Client: The target is a WYL domain-containing protein from Bacillota, possibly only one domain of it.
Target sequence: MRKSGRCSLKPKLEFADVLATLQTNIKIRIHKSIVDRVLDYCSYENFIPDDKEHYIVSFPFIENDYYYDIVLSFGDKCVCLEPLHVREKMKQRIYDIASLYKK
Starting antibody, heavy and light variable chains, each numbered straight along its own sequence: VH: EVQLVESGGGLVKPGGSLRLSCAASGFTFSDAQMNWVRQAPGKGLEWVGRIGSKEFGYPTDYAAPVKGRFTISRDDSKNTLYLQMNSLKSEDTAVYYCTTGPLSVSSNSIFAYWGQGTLVTVSS VL: QSVLTQPPSVSGAPGQRVTISCTGSSSFISNRNQFYWYQQLPGTAPKLIIYGNNKRSSGVPDRFSASKSGPSASLAITGLQAEDEADYYCQSYDLSSDGDPVFGTGTKVTVL
Every structure and every binding outcome discussed here is computed by a model; none is a laboratory measurement.

Client: The first step makes two changes: heavy glutamate 55 to phenylalanine and light glycine 52 to tyrosine. Is binding to the target diminished in this variant?

Consultant: Yes, greatly diminished, by prediction. Heavy Glu55, in the second binding loop (CDR-H2), forms a salt bridge with the target's Arg87. Light Gly52, in CDR-L2, only grazes the target's Glu45. With both replaced, the model finds no pose it trusts, so no new contacts can be read. Phenylalanine has no charge to offer Arg87, which is a probable part of the problem, though the pair is not separated. The starting antibody stays the working design.

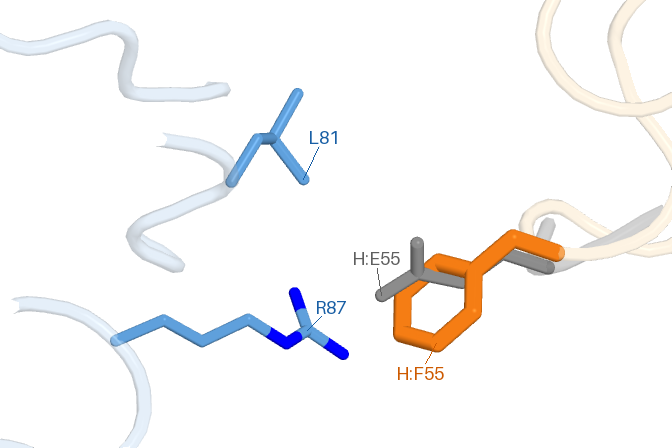
Heavy glutamate 55 to phenylalanine, old side chain gray and new one orange, laid onto the earlier pose near the target's Leu81 and Arg87 in blue. Each close-up shows one of several predicted models, with close polar atoms joined by dashes; only those that persist from model to model count as bonds in the text.

Client: The next step has three changes: heavy glutamine 33 to lysine, heavy serine 104 to tyrosine and light tyrosine 93 to glutamate. How does it rank against the working design?

Consultant: Far below it, according to the model. Heavy Gln33, in CDR-H1, hydrogen-bonds to the backbone of the target's Pro49 and Asp50 and to the Asp50 side chain. Light Tyr93, in CDR-L3, rests against Pro49, while heavy Ser104, in CDR-H3, has no lasting contact. The variant gets no dependable placement. Putting charges where two neutral side chains sat may be unfavorable, but three changes together leave the cause open. None is kept.

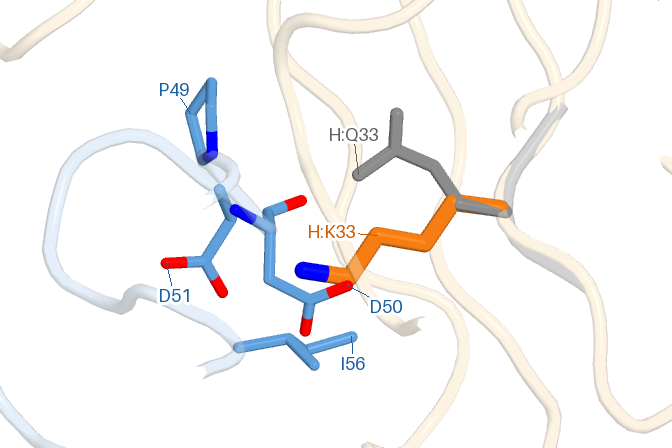
Heavy glutamine 33 to lysine, laid onto the earlier pose, with the target's Pro49, Asp50, Asp51 and Ile56.

Client: Now a single change, heavy phenylalanine 56 to histidine. Does it push the affinity up or down?

Consultant: Down, and by a large margin, in the prediction. Phe56 sits in CDR-H2 and lies against the target's Arg29, Val79 and Leu81. With histidine there, the model cannot settle the complex. Histidine is aromatic too, but smaller and more polar, so it probably suits the greasy Val79 and Leu81 less well. As the only change, it carries the blame by itself. Phenylalanine stays.

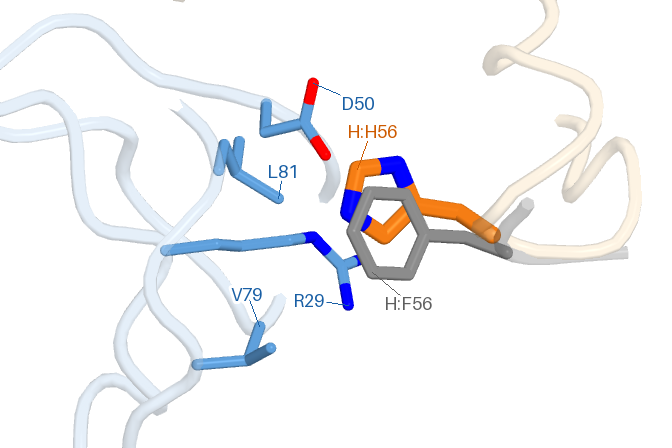
Heavy phenylalanine 56 to histidine, laid onto the earlier pose, with the target's Arg29, Asp50, Val79 and Leu81.

Client: This step pairs heavy arginine 50 to lysine with heavy serine 107 to leucine. Is the variant predicted to improve on the working design?

Consultant: No, it is a large step backward. Arg50, in CDR-H2, lies against the target's Asp51; Ser107, in CDR-H3, comes only marginally near Ile48. Neither replacement can be placed with confidence. Lysine keeps the positive charge, so charge alone does not account for the result. Leucine's extra bulk at 107 is one possible cause, but the pair cannot be untangled. Both original residues remain.

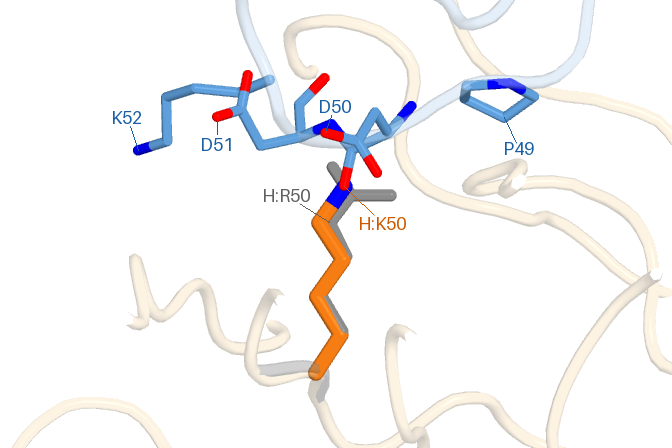
Heavy arginine 50 to lysine, laid onto the earlier pose, with the target's Pro49, Asp50, Asp51 and Lys52.

Client: Position 56 again: heavy phenylalanine 56 to tyrosine, along with heavy serine 106 to isoleucine. Is binding diminished?

Consultant: Yes, severely, in the model's estimate. Phe56 again gives up its place against the target's Arg29, Val79 and Leu81, and Ser106, in CDR-H3, had no steady contact to lose. No reliable pose emerges. Tyrosine is nearly phenylalanine with a hydroxyl added, and that polar group may be unwelcome beside Val79 and Leu81. Isoleucine 106 could equally be responsible. The working design is unchanged.

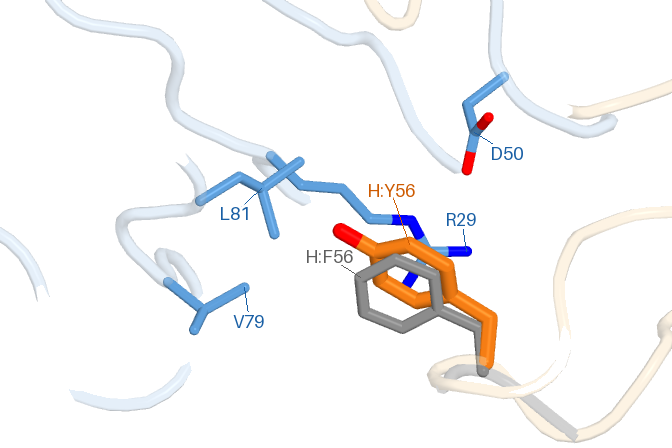
Heavy phenylalanine 56 to tyrosine, laid onto the earlier pose, with the target's Arg29, Asp50, Val79 and Leu81.

Client: Next come heavy serine 104 to threonine and light asparagine 54 to tyrosine. Where does this variant rank?

Consultant: About level with the working design, as predicted. Neither original residue holds a steady contact. Thr104, in CDR-H3, comes only marginally near the target's Lys27 and Glu82. Tyr54, in CDR-L2, gains more: a hydrogen bond to the target's Glu45 and packing against it. Light Lys55 already forms a salt bridge with Glu45, so the extra contact may add little. Neither change is carried forward.

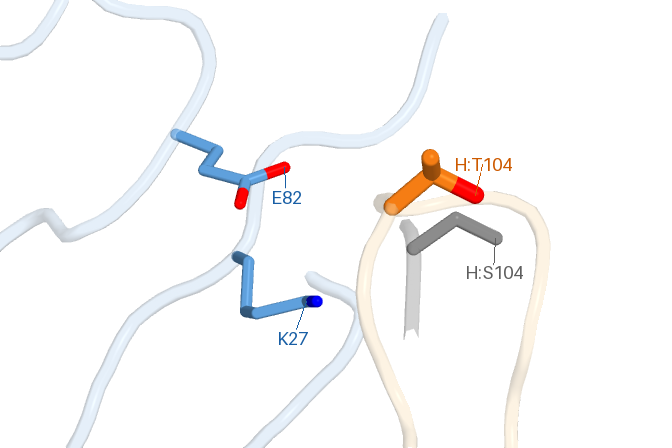
Heavy serine 104 to threonine, with the target's Lys27 and Glu82.

Client: Three changes here: heavy proline 59 to isoleucine, heavy serine 104 to isoleucine and light aspartate 98 to glycine. Up or down?

Consultant: Sharply down, the model expects. Light Asp98, in CDR-L3, makes a salt bridge with the target's Lys32 and rests against Lys52. Heavy Pro59, in CDR-H2, has only a glancing contact with Asp51, and Ser104 has nothing steady. The changed antibody finds no credible position. Glycine has no side chain to answer either lysine, which may matter most, but the two isoleucines cannot be cleared. All three originals stay.

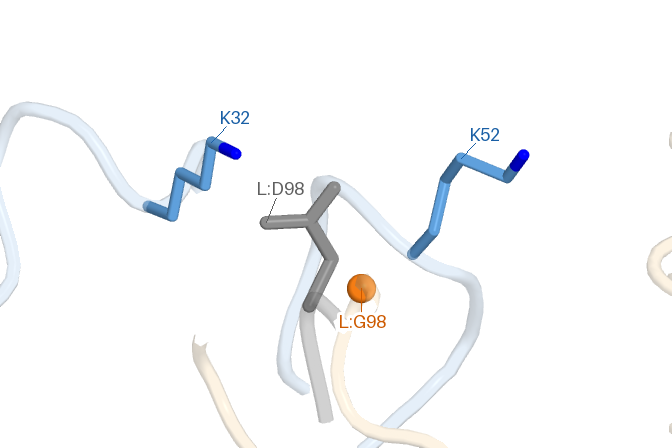
Light aspartate 98 to glycine, laid onto the earlier pose, with the target's Lys32 and Lys52.

Client: Another triple: heavy valine 105 to arginine, heavy serine 106 to glycine and light arginine 32 to glutamine. Is it predicted to be an improvement?

Consultant: Yes, an improvement, and all three become part of the working design. Val105, in CDR-H3, rests on the target's Asn25. Arg105 instead hydrogen-bonds through its backbone to Lys27 and Glu82, and packs on Leu81, Glu82 and Arg87, despite sharing a positive charge with Arg87. Gly106 comes marginally near Lys27, Ile56 and Leu81.

Light Gln32, in CDR-L1, loses arginine's salt bridge with the target's Asp36 but keeps packing on Tyr44 and hydrogen-bonds to its backbone. The whole pose shifts: heavy Ser104 gains a hydrogen bond to Lys27, light Gln34 packs on Ile48, and light Lys55 loses its salt bridge with Glu45. Arginine's attraction to Glu82 may help, but the three changes share the credit.

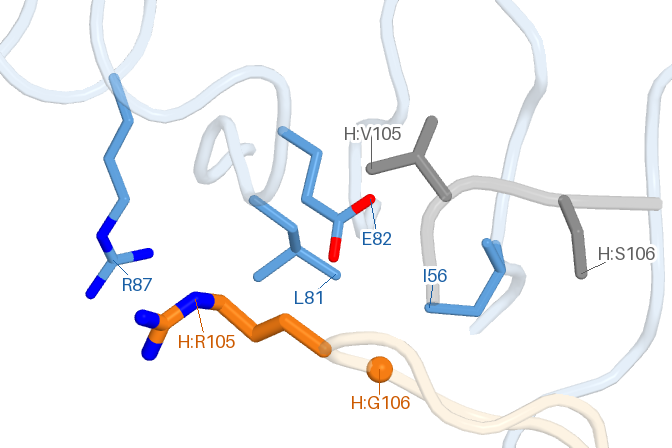
Heavy valine 105 to arginine and serine 106 to glycine, with the old binder laid onto the new pose beside the target's Ile56, Leu81, Glu82 and Arg87.

Client: From that design, a single change: heavy alanine 32 to lysine. Is binding diminished?

Consultant: No, it is predicted to be enhanced, and Lys32 joins the working design. The contacts do not say why. Position 32, in CDR-H1, has no steady contact with the target as alanine or as lysine. Its neighbor Gln33 even loses its hydrogen bond to the target's Asp50 side chain, keeping the one to that residue's backbone. The gain belongs to this change, but its cause is unexplained.

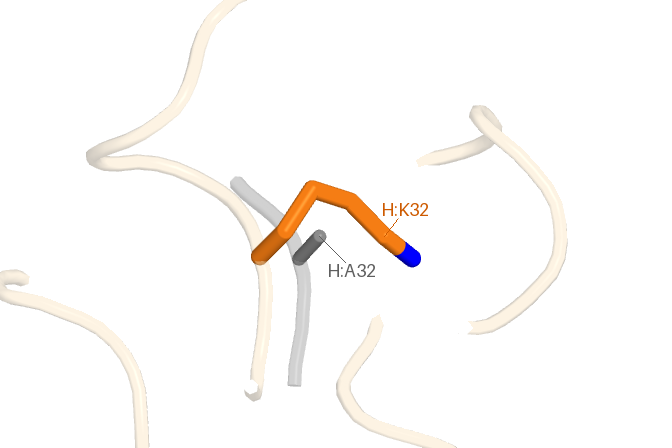
Heavy alanine 32 to lysine, with no target residue close enough to be drawn.

Client: Heavy serine 107 to arginine comes next, alone. How does it rank?

Consultant: Far below the working design, by prediction. Ser107, in CDR-H3, has no steady contact here, so no obvious interaction is given up. Yet the model can no longer place the antibody with confidence. The likeliest reading is that the loop has little room for a long side chain at this position, which would also fit the earlier failure containing leucine 107. Serine stays.

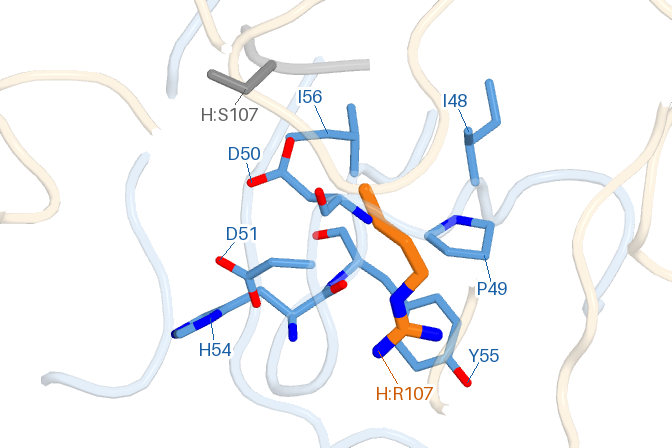
Heavy serine 107 to arginine, laid onto the earlier pose, with the target's Ile48, Pro49, Asp50, Asp51, His54, Tyr55 and Ile56.

Client: This step reverses two earlier changes: heavy lysine 32 to alanine and heavy arginine 105 to valine. Up or down?

Consultant: Down, plainly though not drastically, in the computed ranking. Val105 keeps packing on the target's Leu81 but loses arginine's contacts with Glu82 and Arg87 and its backbone hydrogen bonds to Lys27 and Glu82. Heavy Phe56 no longer reaches Val79, and light Tyr93 leaves Ile48.

There are gains: heavy Asn108 hydrogen-bonds to the backbone of Asp50, and light Asp98 regains its salt bridge with the target's Lys32. They do not compensate. Uncharged valine cannot attract Glu82, a plausible factor, but losing heavy Lys32 may explain some or all of the drop. Both Lys32 and Arg105 are retained.

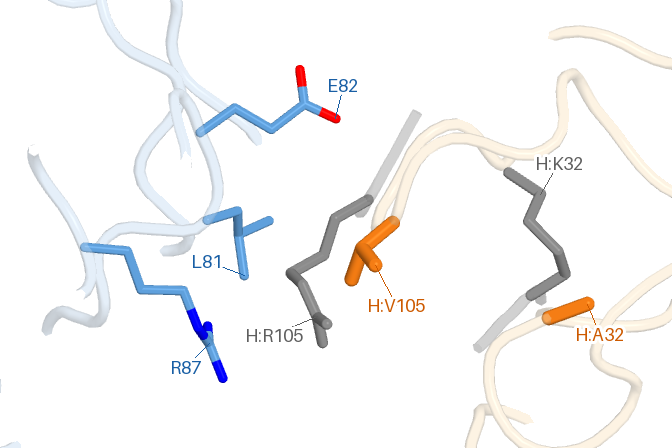
Heavy arginine 105 to valine and lysine 32 to alanine, with the target's Leu81, Glu82 and Arg87.

Client: Now heavy arginine 50 to tyrosine, heavy phenylalanine 56 to tryptophan and heavy serine 107 to arginine. Is this an improvement?

Consultant: No, the prediction is a large step backward. Arg50 rests against the target's Asp51, and Phe56 against Arg29 and Val79; Ser107 has no steady partner. The model offers no trustworthy pose. Arginine 107 already fails by itself, so it may be enough to explain this result. The step therefore says little about tyrosine 50 or the larger tryptophan 56. Nothing is kept.

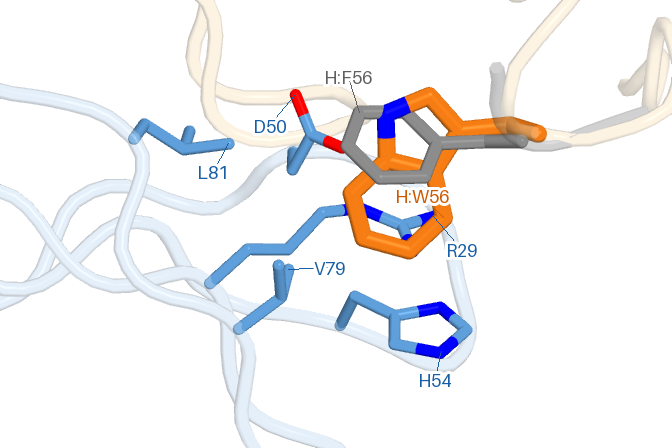
Heavy phenylalanine 56 to tryptophan, laid onto the earlier pose, with the target's Arg29, Asp50, His54, Val79 and Leu81.

Client: Heavy glutamine 33 to serine, light glutamine 32 to arginine and light tyrosine 93 to phenylalanine. Is binding diminished?

Consultant: Yes, heavily, the model predicts. Heavy Gln33 hydrogen-bonds to the backbone of the target's Asp50, light Gln32 packs on Tyr44 and Glu45, and light Tyr93 packs on Ile48 and Pro49. None of the replacements can be placed reliably. Serine is shorter than glutamine and may not reach Asp50, but that is only one candidate. Arginine 32 was present in the starting antibody, though in a different pose. All three residues stay as they were.

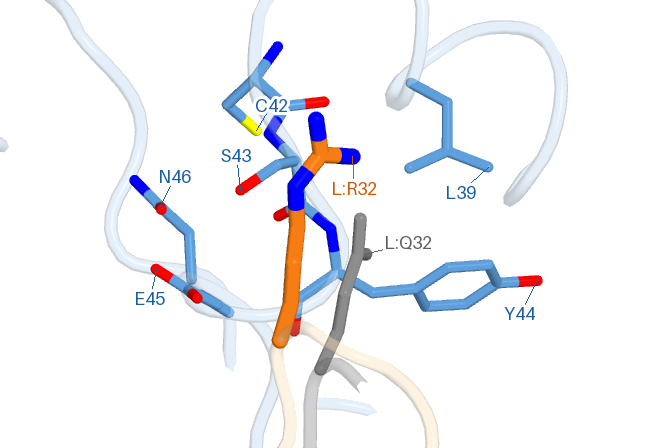
Light glutamine 32 to arginine, laid onto the earlier pose, with the target's Leu39, Cys42, Ser43, Tyr44, Glu45 and Asn46.

Client: Next, heavy isoleucine 110 to tryptophan and light asparagine 33 to isoleucine. Where does this rank?

Consultant: Above the working design, by prediction, so both changes are adopted. Heavy Ile110, in CDR-H3, only brushes the target's Ile48; Trp110 packs firmly on it. Light position 33, in CDR-L1, has no steady contact before or after. Phe56 regains Leu81, while Arg105 gives it up. Tryptophan's large nonpolar surface probably suits Ile48, but light Ile33 cannot be ruled out as a contributor.

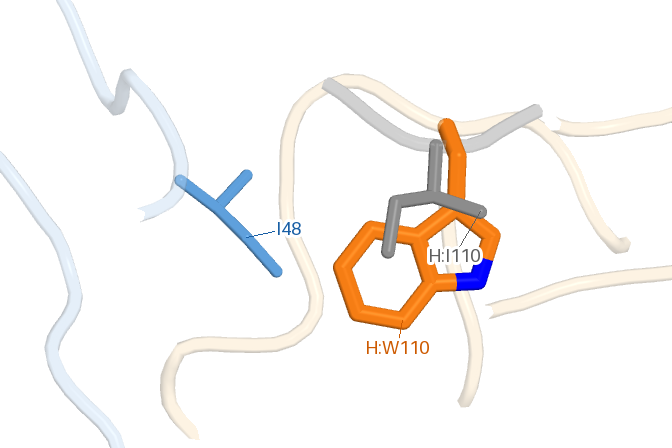
Heavy isoleucine 110 to tryptophan, with the target's Ile48.

Client: Heavy serine 104 to methionine, with light tyrosine 36 to threonine. Up or down?

Consultant: Down, by a clear but not extreme amount, in the model. Ser104 hydrogen-bonds to the target's Lys27; Met104 packs on Glu82 instead. Light Tyr36, in CDR-L1, brushes Ile48, and Thr36 has no steady contact. Arg105's backbone and Ser107 also lose their hydrogen bonds to Lys27, and Asn108 loses its bond to Asp50, although Gln33 gains one there. Methionine's nonpolar side chain cannot replace serine's hydrogen bond, a likely contributor, with threonine 36 also in play. Neither change is kept.

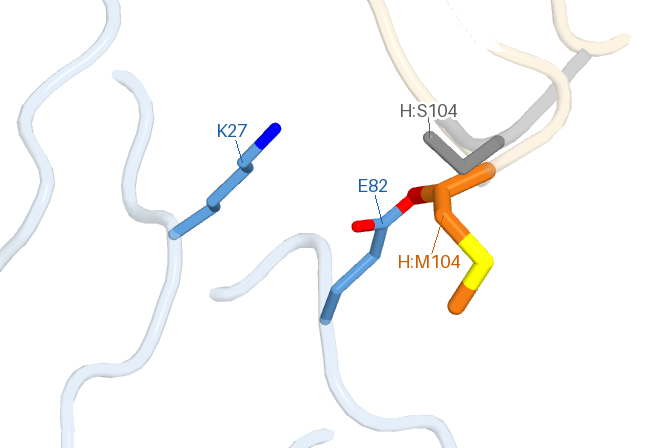
Heavy serine 104 to methionine, with the target's Lys27 and Glu82.

Client: Back to position 55, alone this time: heavy glutamate 55 to leucine. Is it predicted to improve on the working design?

Consultant: No, it falls far behind. Glu55 still holds its salt bridge with the target's Arg87, and leucine leaves the model without a convincing pose. Leucine is uncharged, like the phenylalanine tried earlier, so losing the attraction to Arg87 is the natural inference. This time no second change clouds the result. Glutamate stays.

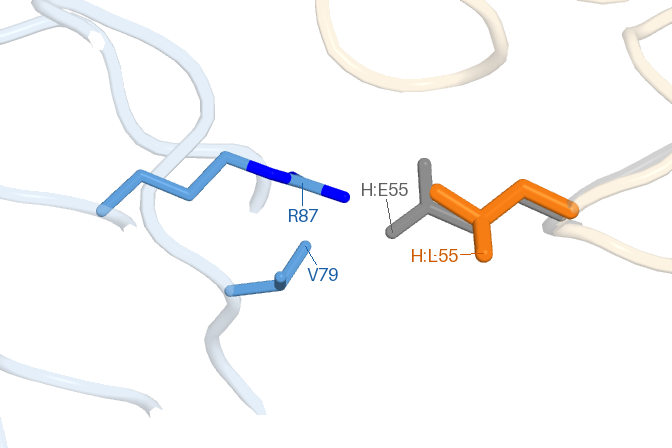
Heavy glutamate 55 to leucine, laid onto the earlier pose, with the target's Val79 and Arg87.

Client: And light leucine 95 to glutamine. Is binding diminished?

Consultant: No, it is predicted to be essentially undiminished, but not enhanced either. Leu95, in CDR-L3, has only a faint contact with the target's Pro49, and Gln95 has no steady one. With so little at stake, a level result is unsurprising. Leucine is kept.

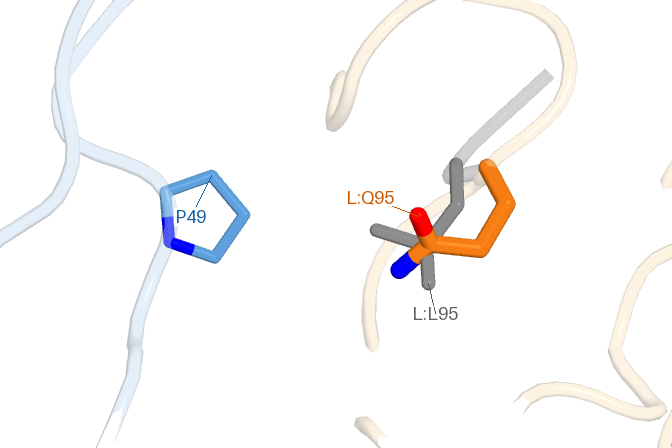
Light leucine 95 to glutamine, with the target's Pro49.

Client: Which design ends up best, and what separates it from the start?

Consultant: The best is the working design with heavy Lys32, Arg105, Gly106 and Trp110, and light Gln32 and Ile33. It is predicted to bind far better than the starting antibody, though the model is only moderately confident in its interface.
Final design, heavy and light variable chains: VH: EVQLVESGGGLVKPGGSLRLSCAASGFTFSDKQMNWVRQAPGKGLEWVGRIGSKEFGYPTDYAAPVKGRFTISRDDSKNTLYLQMNSLKSEDTAVYYCTTGPLSRGSNSWFAYWGQGTLVTVSS VL: QSVLTQPPSVSGAPGQRVTISCTGSSSFISNQIQFYWYQQLPGTAPKLIIYGNNKRSSGVPDRFSASKSGPSASLAITGLQAEDEADYYCQSYDLSSDGDPVFGTGTKVTVL

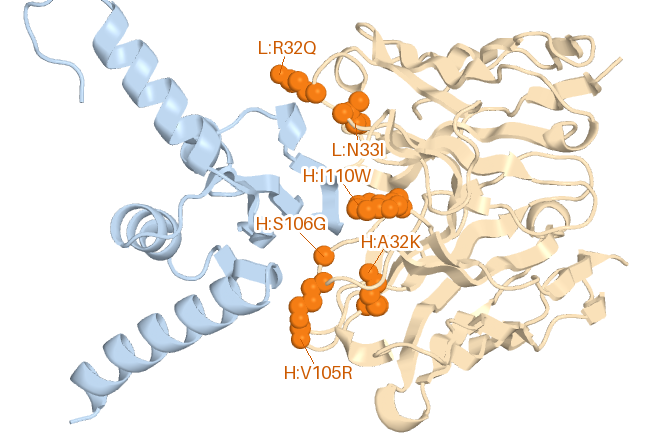
The whole final complex, target pale blue and binder pale orange, with the side chains that differ from the start as orange spheres.

Client: So what does this target want from a binder?

Consultant: The predictions favor a negative charge at heavy 55, facing the target's Arg87: leucine alone fails there, and phenylalanine fails in company. They favor phenylalanine at heavy 56, against Arg29, Val79 and Leu81. Histidine alone fails, while tyrosine and tryptophan fail only alongside other changes.

In CDR-H3, they favor small, polar residues near Lys27. Serine 107 should not become arginine, and leucine there is suspect. At 104, serine works and threonine looks tolerable, while tyrosine, isoleucine and methionine all appear in losing combinations. Arginine 105, near Glu82, and tryptophan 110, on Ile48, both arrive in winning combinations, so their individual worth is likely but unproven. Lysine at heavy 32 helps by itself, for reasons the contacts do not show.

Heavy Gln33 and Arg50, and light Tyr93 and Asp98, meet the stretch from Ile48 to Lys52. Every combination that alters them fails, so keeping them is prudent, though none is tested alone. Light 95 is tolerant, and an added contact to Glu45 from light 54 brings no visible gain.

Above all, the predictions favor preserving the charge pairing at Arg87 and the nonpolar packing around Val79 and Leu81, and avoiding bulk at heavy 107.